Researcher: The binder covers a face of β-strands, edged by acidic loops, on a DUF317 domain-containing protein from Streptomyces. It is a 69-residue minibinder that lays two helices across this surface.

The target sequence is MSEYNIYAGHRQPQAPVVTLAKTLWADLEAAFGIRFSGDADGQSPSFTWRDNERWLSIWVAVPPDLDEPHHSHPARVTANQPDSDAWAHRVFNALEATNRYSLFMIEDDEDLVRTNSELARTQWEDR

The starting binder is MKRRKLTAKERRYYELSRFFYYAFRNYLRGKSKELKEDLLFFIEQYKDDIEEIAKKDPEFKEPLEEVKK

This is the structural model for those sequences.
């Protein structure tokens, strides 16, 4: 089973990292009609949702890692389901539709398979 | 200023250890039944990663065992 991680940061470079978790929580609950469990306000925000087939987990690095593209994308959104990438793409689409985030999606920790940021693409390739 | 880049394997270890460590601590503060059931699900999904982290990090192992009780 392939694993998908969507790395997210604010599209606006001035927005505080501490608001990123709350914004992700609200946007994803609204997009999918779901309720998260966890904490968006702690020292290291983490929250999760699952049903019988698929799951979604979010963690935000506070402070962000120093290396790019992870420094500008401190939220890790894991969106997995058995034997399919459909859930990962639906989650990416939902976040992209808000126009609030810079996003890049990694398959199996190694492969950049989708991004809405050419800068993030260049940074990933130059890593 | 230069930084050492993490390999994919090192980054996986770092991100999973941080996610689970803080998720366990958040659970232990509030002890929600729903959060426990979700964490047990995620522990099983990442069983091999969890085992590796717990072998190397005693401070990770302690809250992990409390969640499993």
């Amino acid at each position: 089973m392939s694993e998908y991680n969507i790395y997210a940061g604010h599209r606006q470079p001035q927005a505080p990292v501490v608001t990123l978790a709350k914004t992700l929580w609200a946007d994803l609950e609204a997009a999918f009609g779901i309720r998260f469990s966890g904490d968006a306000d702690g020292q290291s925000p983490s929250f999760t949702w699952r049903d019988n087939e698929r799951w979604l987990s979010i963690w935000v690095a506070v402070p962000p890692d120093l290396d790019e593209p992870h420094h500008s994308h401190p939220a890790r959104v894991t969106a997995n389901q058995p034997d399919s990438d459909a859930w990962a793409h639906r989650v990416f689409n939902a976040l992209e539709a808000t126009n609030r985030y810079s996003l890049f999606m990694i398959e199996d920790d190694e492969d950049l398979v989708r991004t809405n940021s050419e800068l993030a693409r260049t940074q990933w390739e130059d890593r | 200023m230069k930084r050492r880049k993490l390999t994919a394997k090192e980054r996986r270890y770092y991100e999973l250890s941080r996610f689970f460590y803080y998720a366990f601590r958040n659970y232990l503060r509030g002890k929600s039944k729903e959060l426990k059931e979700d964490l047990l699900f995620f522990i099983e999904q990442y069983k091999d990663d969890i085992e590796e982290i717990a072998k190397k990090d005693p401070e990770f192992k302690e809250p992990l065992e409390e969640v499993k009780k």

Modeller: The structures and the effects on binding all come from computation, not measurement. Each step mutates the incumbent, the best binder so far.

Researcher: What does R11→Y do in helix 1?

Modeller: It is predicted to impair binding severely. The arginine forms salt bridges with target D65 and D67 and rests against H70. With tyrosine, the binder has no reliable placement, plausibly because this acidic loop needs a positive partner.

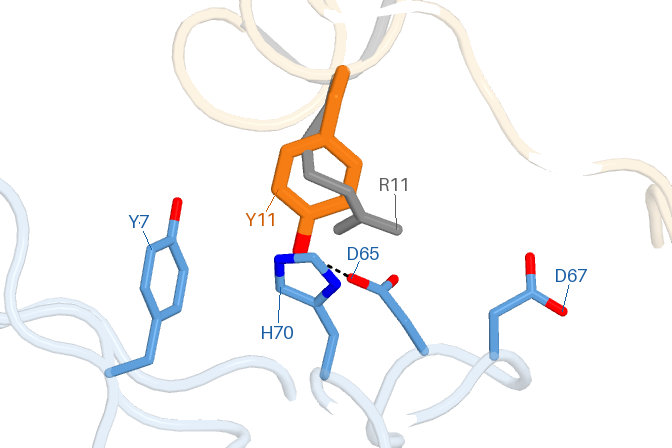
R11→Y is shown with the old side chain gray, the new one orange, and target Y7, D65, D67 and H70 blue. The close-ups each come from a single predicted structure, whose polar contacts are dashed; some don't hold up in repeat predictions, and the text doesn't count them.

Researcher: And F42→I, in helix 2?

Modeller: Predicted binding is greatly reduced. Isoleucine still touches target T48 and W55, but a smaller, branched side chain may fill the space less well than a ring. Binder F19 also loses contact with target T48.

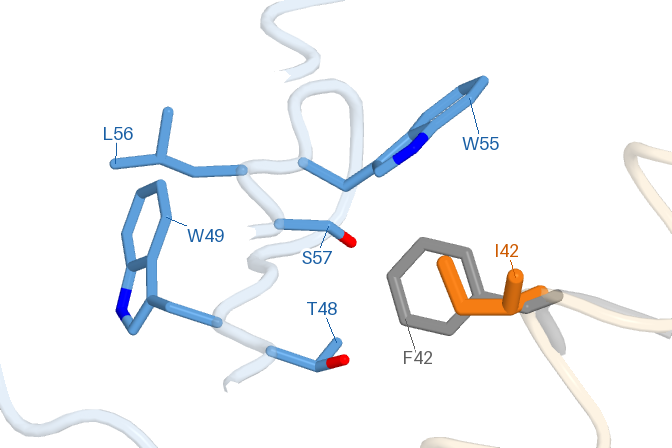
F42→I appears beside target T48, W55 and S57.

Researcher: What about R18→Q, in helix 1?

Modeller: Predicted binding is improved, and this becomes the incumbent. Both side chains lie against target W59, so a neutral neighbor may suit that ring better. Elsewhere, binder L35 and D38 reach target S37, while some bonds to the acidic loop drop out, leaving the cause uncertain.

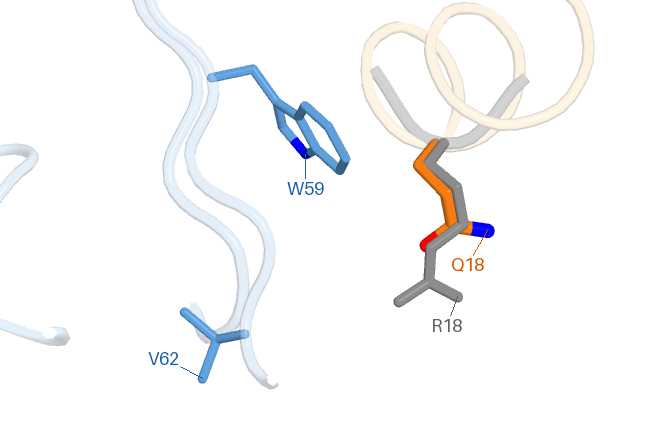
R18→Q is drawn with target W59 and V62.

Researcher: One turn along, how does Y22→A fare?

Modeller: It is predicted to be advantageous and is carried forward. Alanine keeps the contact with target S44, while binder R25 gains a hydrogen bond to it and binder N26 gains one to the target's S46 backbone. Removing the ring probably lets the helix settle closer.

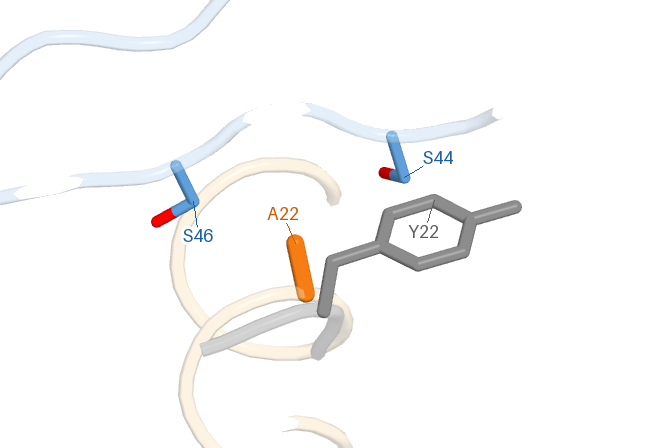
Y22→A is shown near target S44 and S46.

Researcher: What follows from A8→M/R12→I, early in helix 1?

Modeller: The pair is predicted to be very damaging. In the incumbent, A8 sits against target D109 and E110, and R12 forms salt bridges with target E3 and D109. The variant cannot be placed with confidence. Lost charge pairing is a plausible cause, though the mutations are not separated.

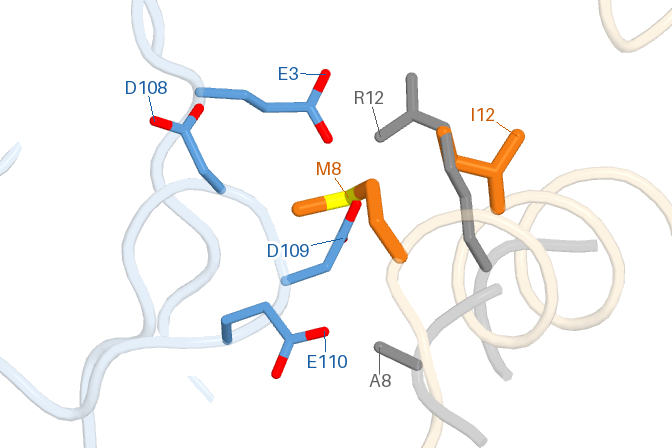
A8→M/R12→I is overlaid on the earlier pose, beside target E3, D109 and E110.

Researcher: And R12→M/F19→Y, on the same helix?

Modeller: Predicted binding falls sharply, and no dependable arrangement emerges. Methionine cannot make the arginine's salt bridges, while tyrosine adds a hydroxyl to a ring lying on target T48, S57 and W59. From this step alone, either could be responsible.

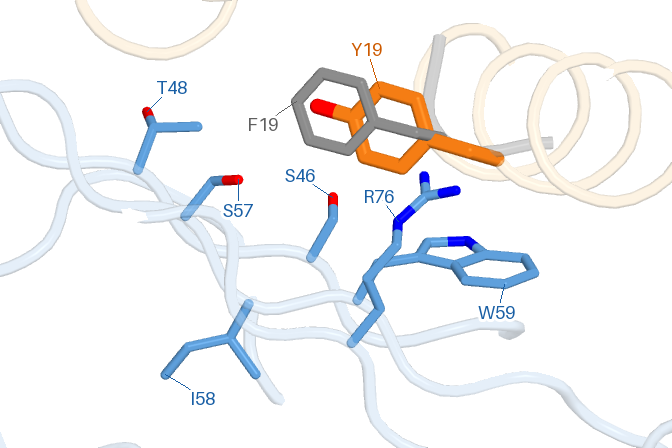
F19→Y is shown among target T48, S57 and W59.

Researcher: What does E15→R/R29→T do, also in helix 1?

Modeller: It is predicted to impair binding greatly. E15 hydrogen-bonds to target Y7 and touches W59 and R76. Arginine instead pairs with target E3 and D109, while binder R12 loses D109, suggesting competition. Threonine also gives up R29's salt bridge to target D39, so both mutations may contribute.

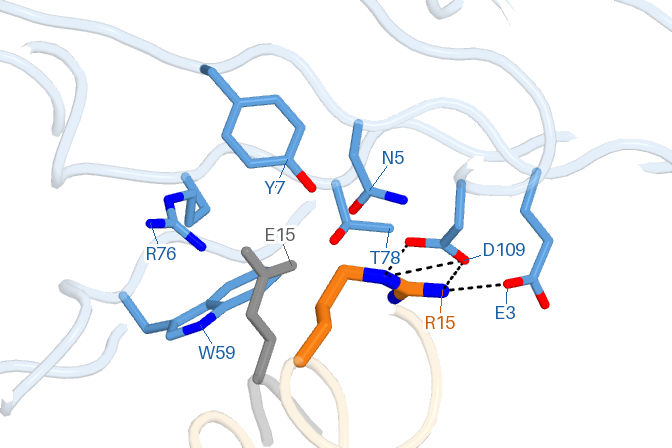
E15→R appears with target E3, Y7, W59, R76 and D109.

Researcher: How about A8→V alone?

Modeller: Predicted binding is essentially unchanged, so the incumbent stays. Valine meets target D109 and E110 as alanine does, suggesting room for a little more bulk.

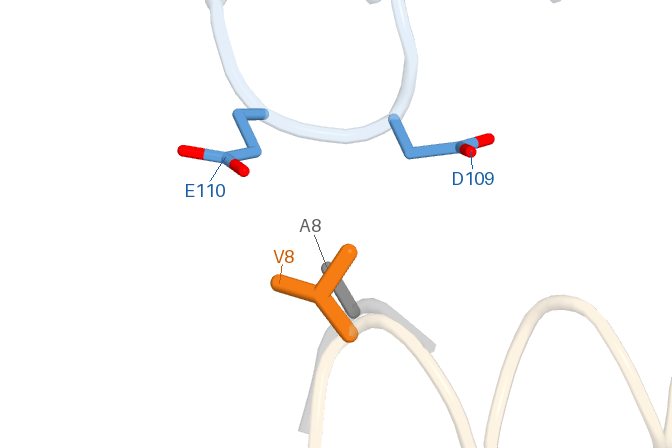
A8→V is drawn beside target D109 and E110.

Researcher: And A8→S/Y14→R, in helix 1?

Modeller: Predicted binding is reduced. Serine trades packing for a hydrogen bond to the target's D109 backbone. Y14 lies against target W59 and, in this incumbent, hydrogen-bonds to D65. Arginine pairs with that aspartate and bonds to the target's P63 backbone, but leaves W59. The new polar contacts apparently do not repay the lost packing.

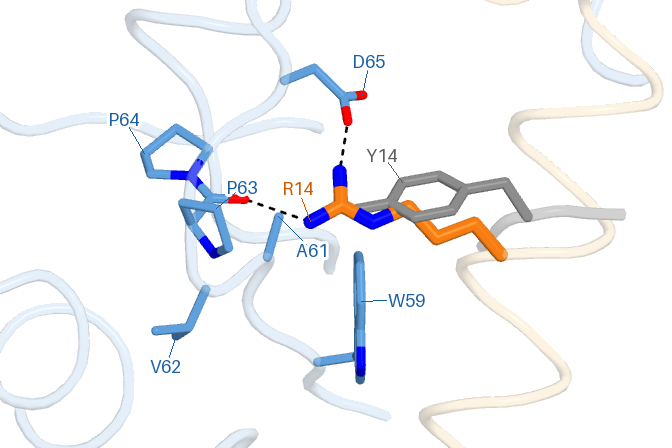
Y14→R is shown with target W59, P63 and D65.

Researcher: What happens with Q18→M/R29→K?

Modeller: Both together are predicted to be tolerated, without displacing the incumbent. Methionine keeps the contact with target W59, and lysine preserves the salt bridge to target D39, so each seems to do its predecessor's job.

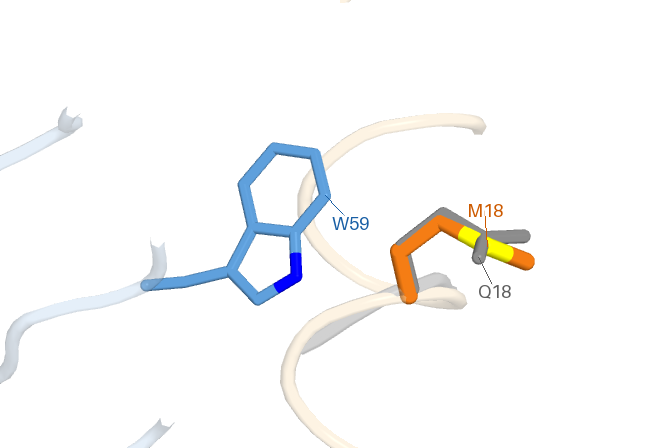
Q18→M appears next to target W59.

Researcher: What about Y14→S by itself?

Modeller: It is predicted to be severely damaging. Serine makes no lasting contact with the target. It retains a hydroxyl, but presumably lacks the ring's reach and surface for engaging target W59 and D65.

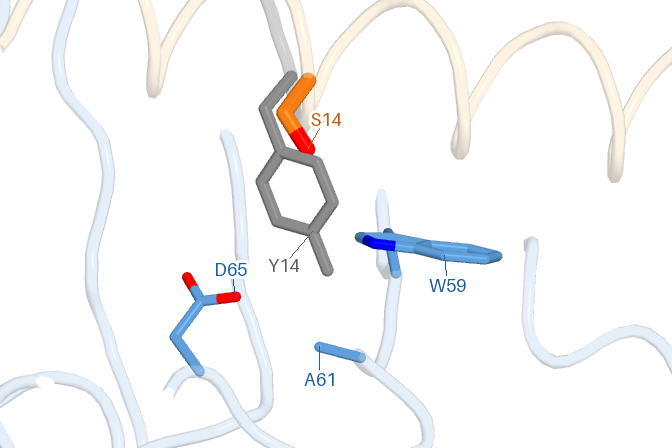
Y14→S is drawn with target W59, A61 and D65.

Researcher: And next door, E15→D?

Modeller: That is predicted to impair binding. Aspartate keeps the hydrogen bond to target Y7 and forms a salt bridge with R76, but loses W59 and sits near the like charge of D65. Length therefore seems to matter even when charge is preserved.

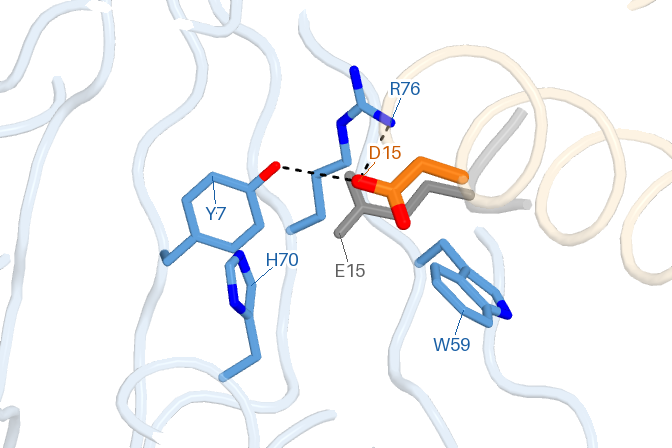
E15→D is shown among target Y7, W59 and R76.

Researcher: How does R4→N fare, in the binder's opening loop?

Modeller: Predicted binding stays about level, and the mutation is not kept. Arginine only grazes target D67 and asparagine makes no consistent contact, so there seems little to lose.

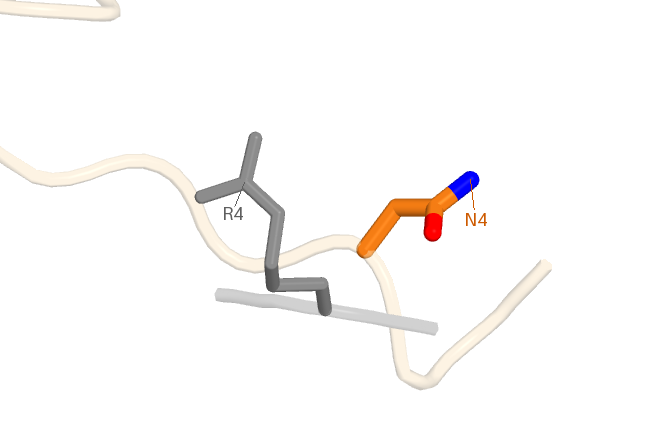
R4→N is shown with no target residue near enough to draw.

Researcher: And K5→T/A23→G, in that loop and helix 1?

Modeller: The pair is predicted to be neutral, leaving the incumbent in place. Threonine only brushes target R127, which lysine rests against, and glycine, like alanine, scarcely meets target S46. New contacts elsewhere, including binder R3 with target D65, may offset any loss.

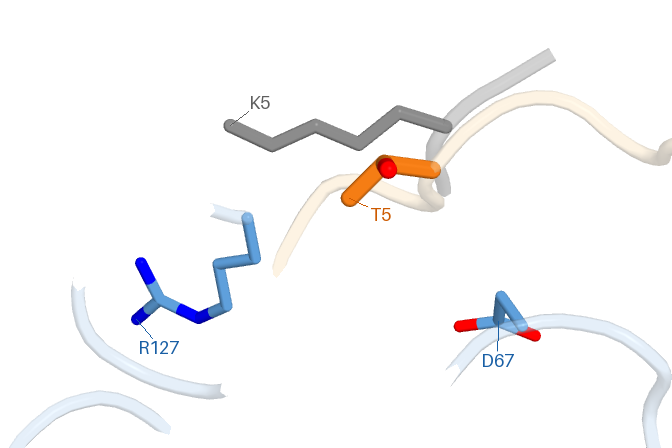
K5→T appears near target D67 and R127.

Researcher: What does L16→F do, midway along helix 1?

Modeller: It leaves predicted binding about the same and is not adopted. The ring lies against target R76, which leucine hardly reaches, but an added contact need not bring an advantage.

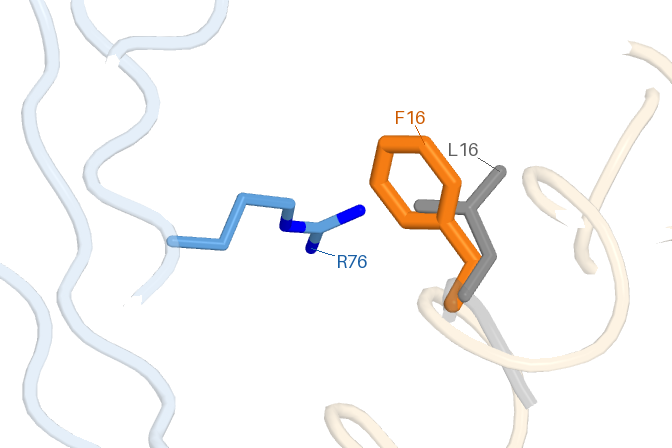
L16→F is drawn beside target R76.

Researcher: And F19→Y on its own?

Modeller: It is predicted to be tolerated, though the incumbent keeps phenylalanine. Tyrosine retains target W59, exchanges T48 for S46 and hydrogen-bonds to S57. This points to R12→M as the likelier cause of the earlier pair's large loss.

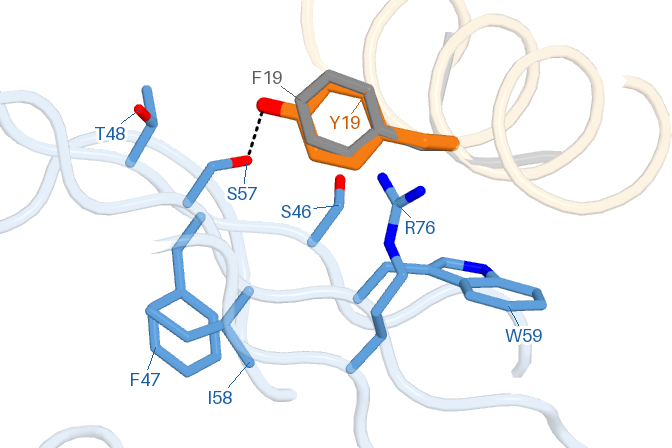
F19→Y is shown with target S46, T48, S57 and W59.

Researcher: What about A23→S/N26→T, late in helix 1?

Modeller: The pair is predicted to improve binding and joins the incumbent. Serine turns a marginal contact with target S46 into hydrogen bonds. Threonine gives up asparagine's bond to that residue's backbone and settles against target G38 and D39. Small hydroxyl-bearing side chains seem to suit this edge, though neither can be credited alone.

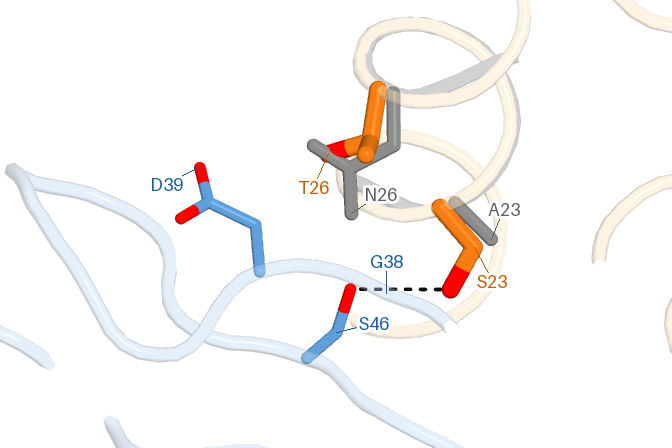
A23→S/N26→T appears with target G38, D39 and S46.

Researcher: And F41→K, in helix 2?

Modeller: Predicted binding is greatly reduced. Phenylalanine lies against target R50 and W55, and the lysine variant has no trustworthy placement. It probably suffers from losing the ring and bringing a positive charge near that arginine.

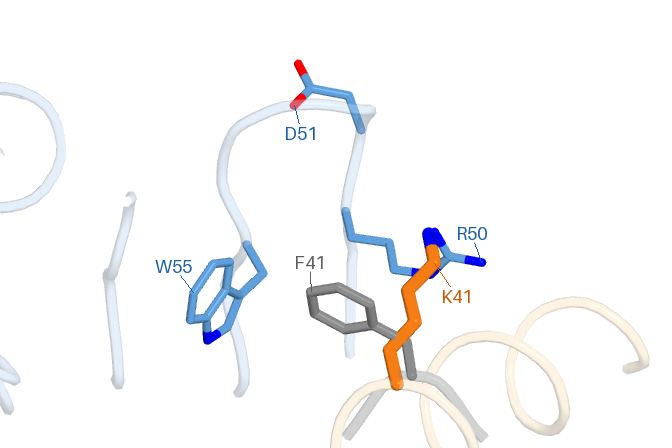
F41→K is overlaid on the earlier pose, near target R50, D51 and W55.

Researcher: Which design comes out best?

Modeller: The one carrying R18→Q/Y22→A/A23→S/N26→T, whose predicted binding is greatly improved over the start, with a confidently modelled interface.

Its sequence is MKRRKLTAKERRYYELSQFFYASFRTYLRGKSKELKEDLLFFIEQYKDDIEEIAKKDPEFKEPLEEVKK

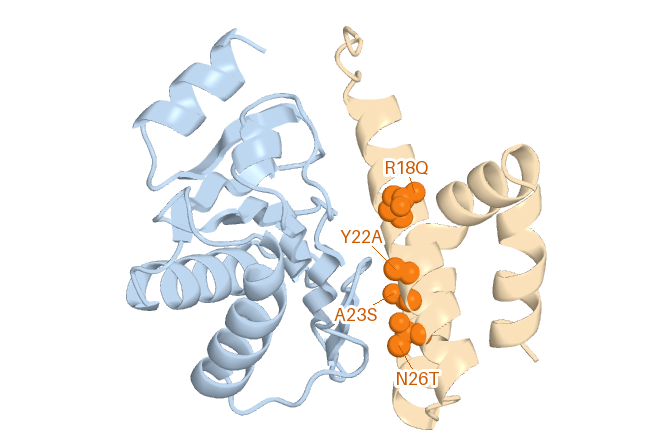
The final complex shows the target in pale blue and the binder in pale orange, with mutated side chains as orange spheres.

Researcher: So what does this target want from a binder?

Modeller: The predictions favor arginine at binder position 11, facing target D65 and D67, and probably at 12, facing target E3 and D109. Position 15 does best with glutamate, which spans target Y7, W59 and R76. Aromatic rings cover the strands: binder Y14 and F19 on target W59, with tyrosine acceptable at 19, and binder F41 and F42 on target W55.

Around that core, they favor neutral glutamine or methionine at binder position 18, alanine at 22, and serine at 23 together with threonine at 26. They argue against removing the positive charges that face the acidic loops, shortening the glutamate, or replacing the central rings with small, branched or charged side chains.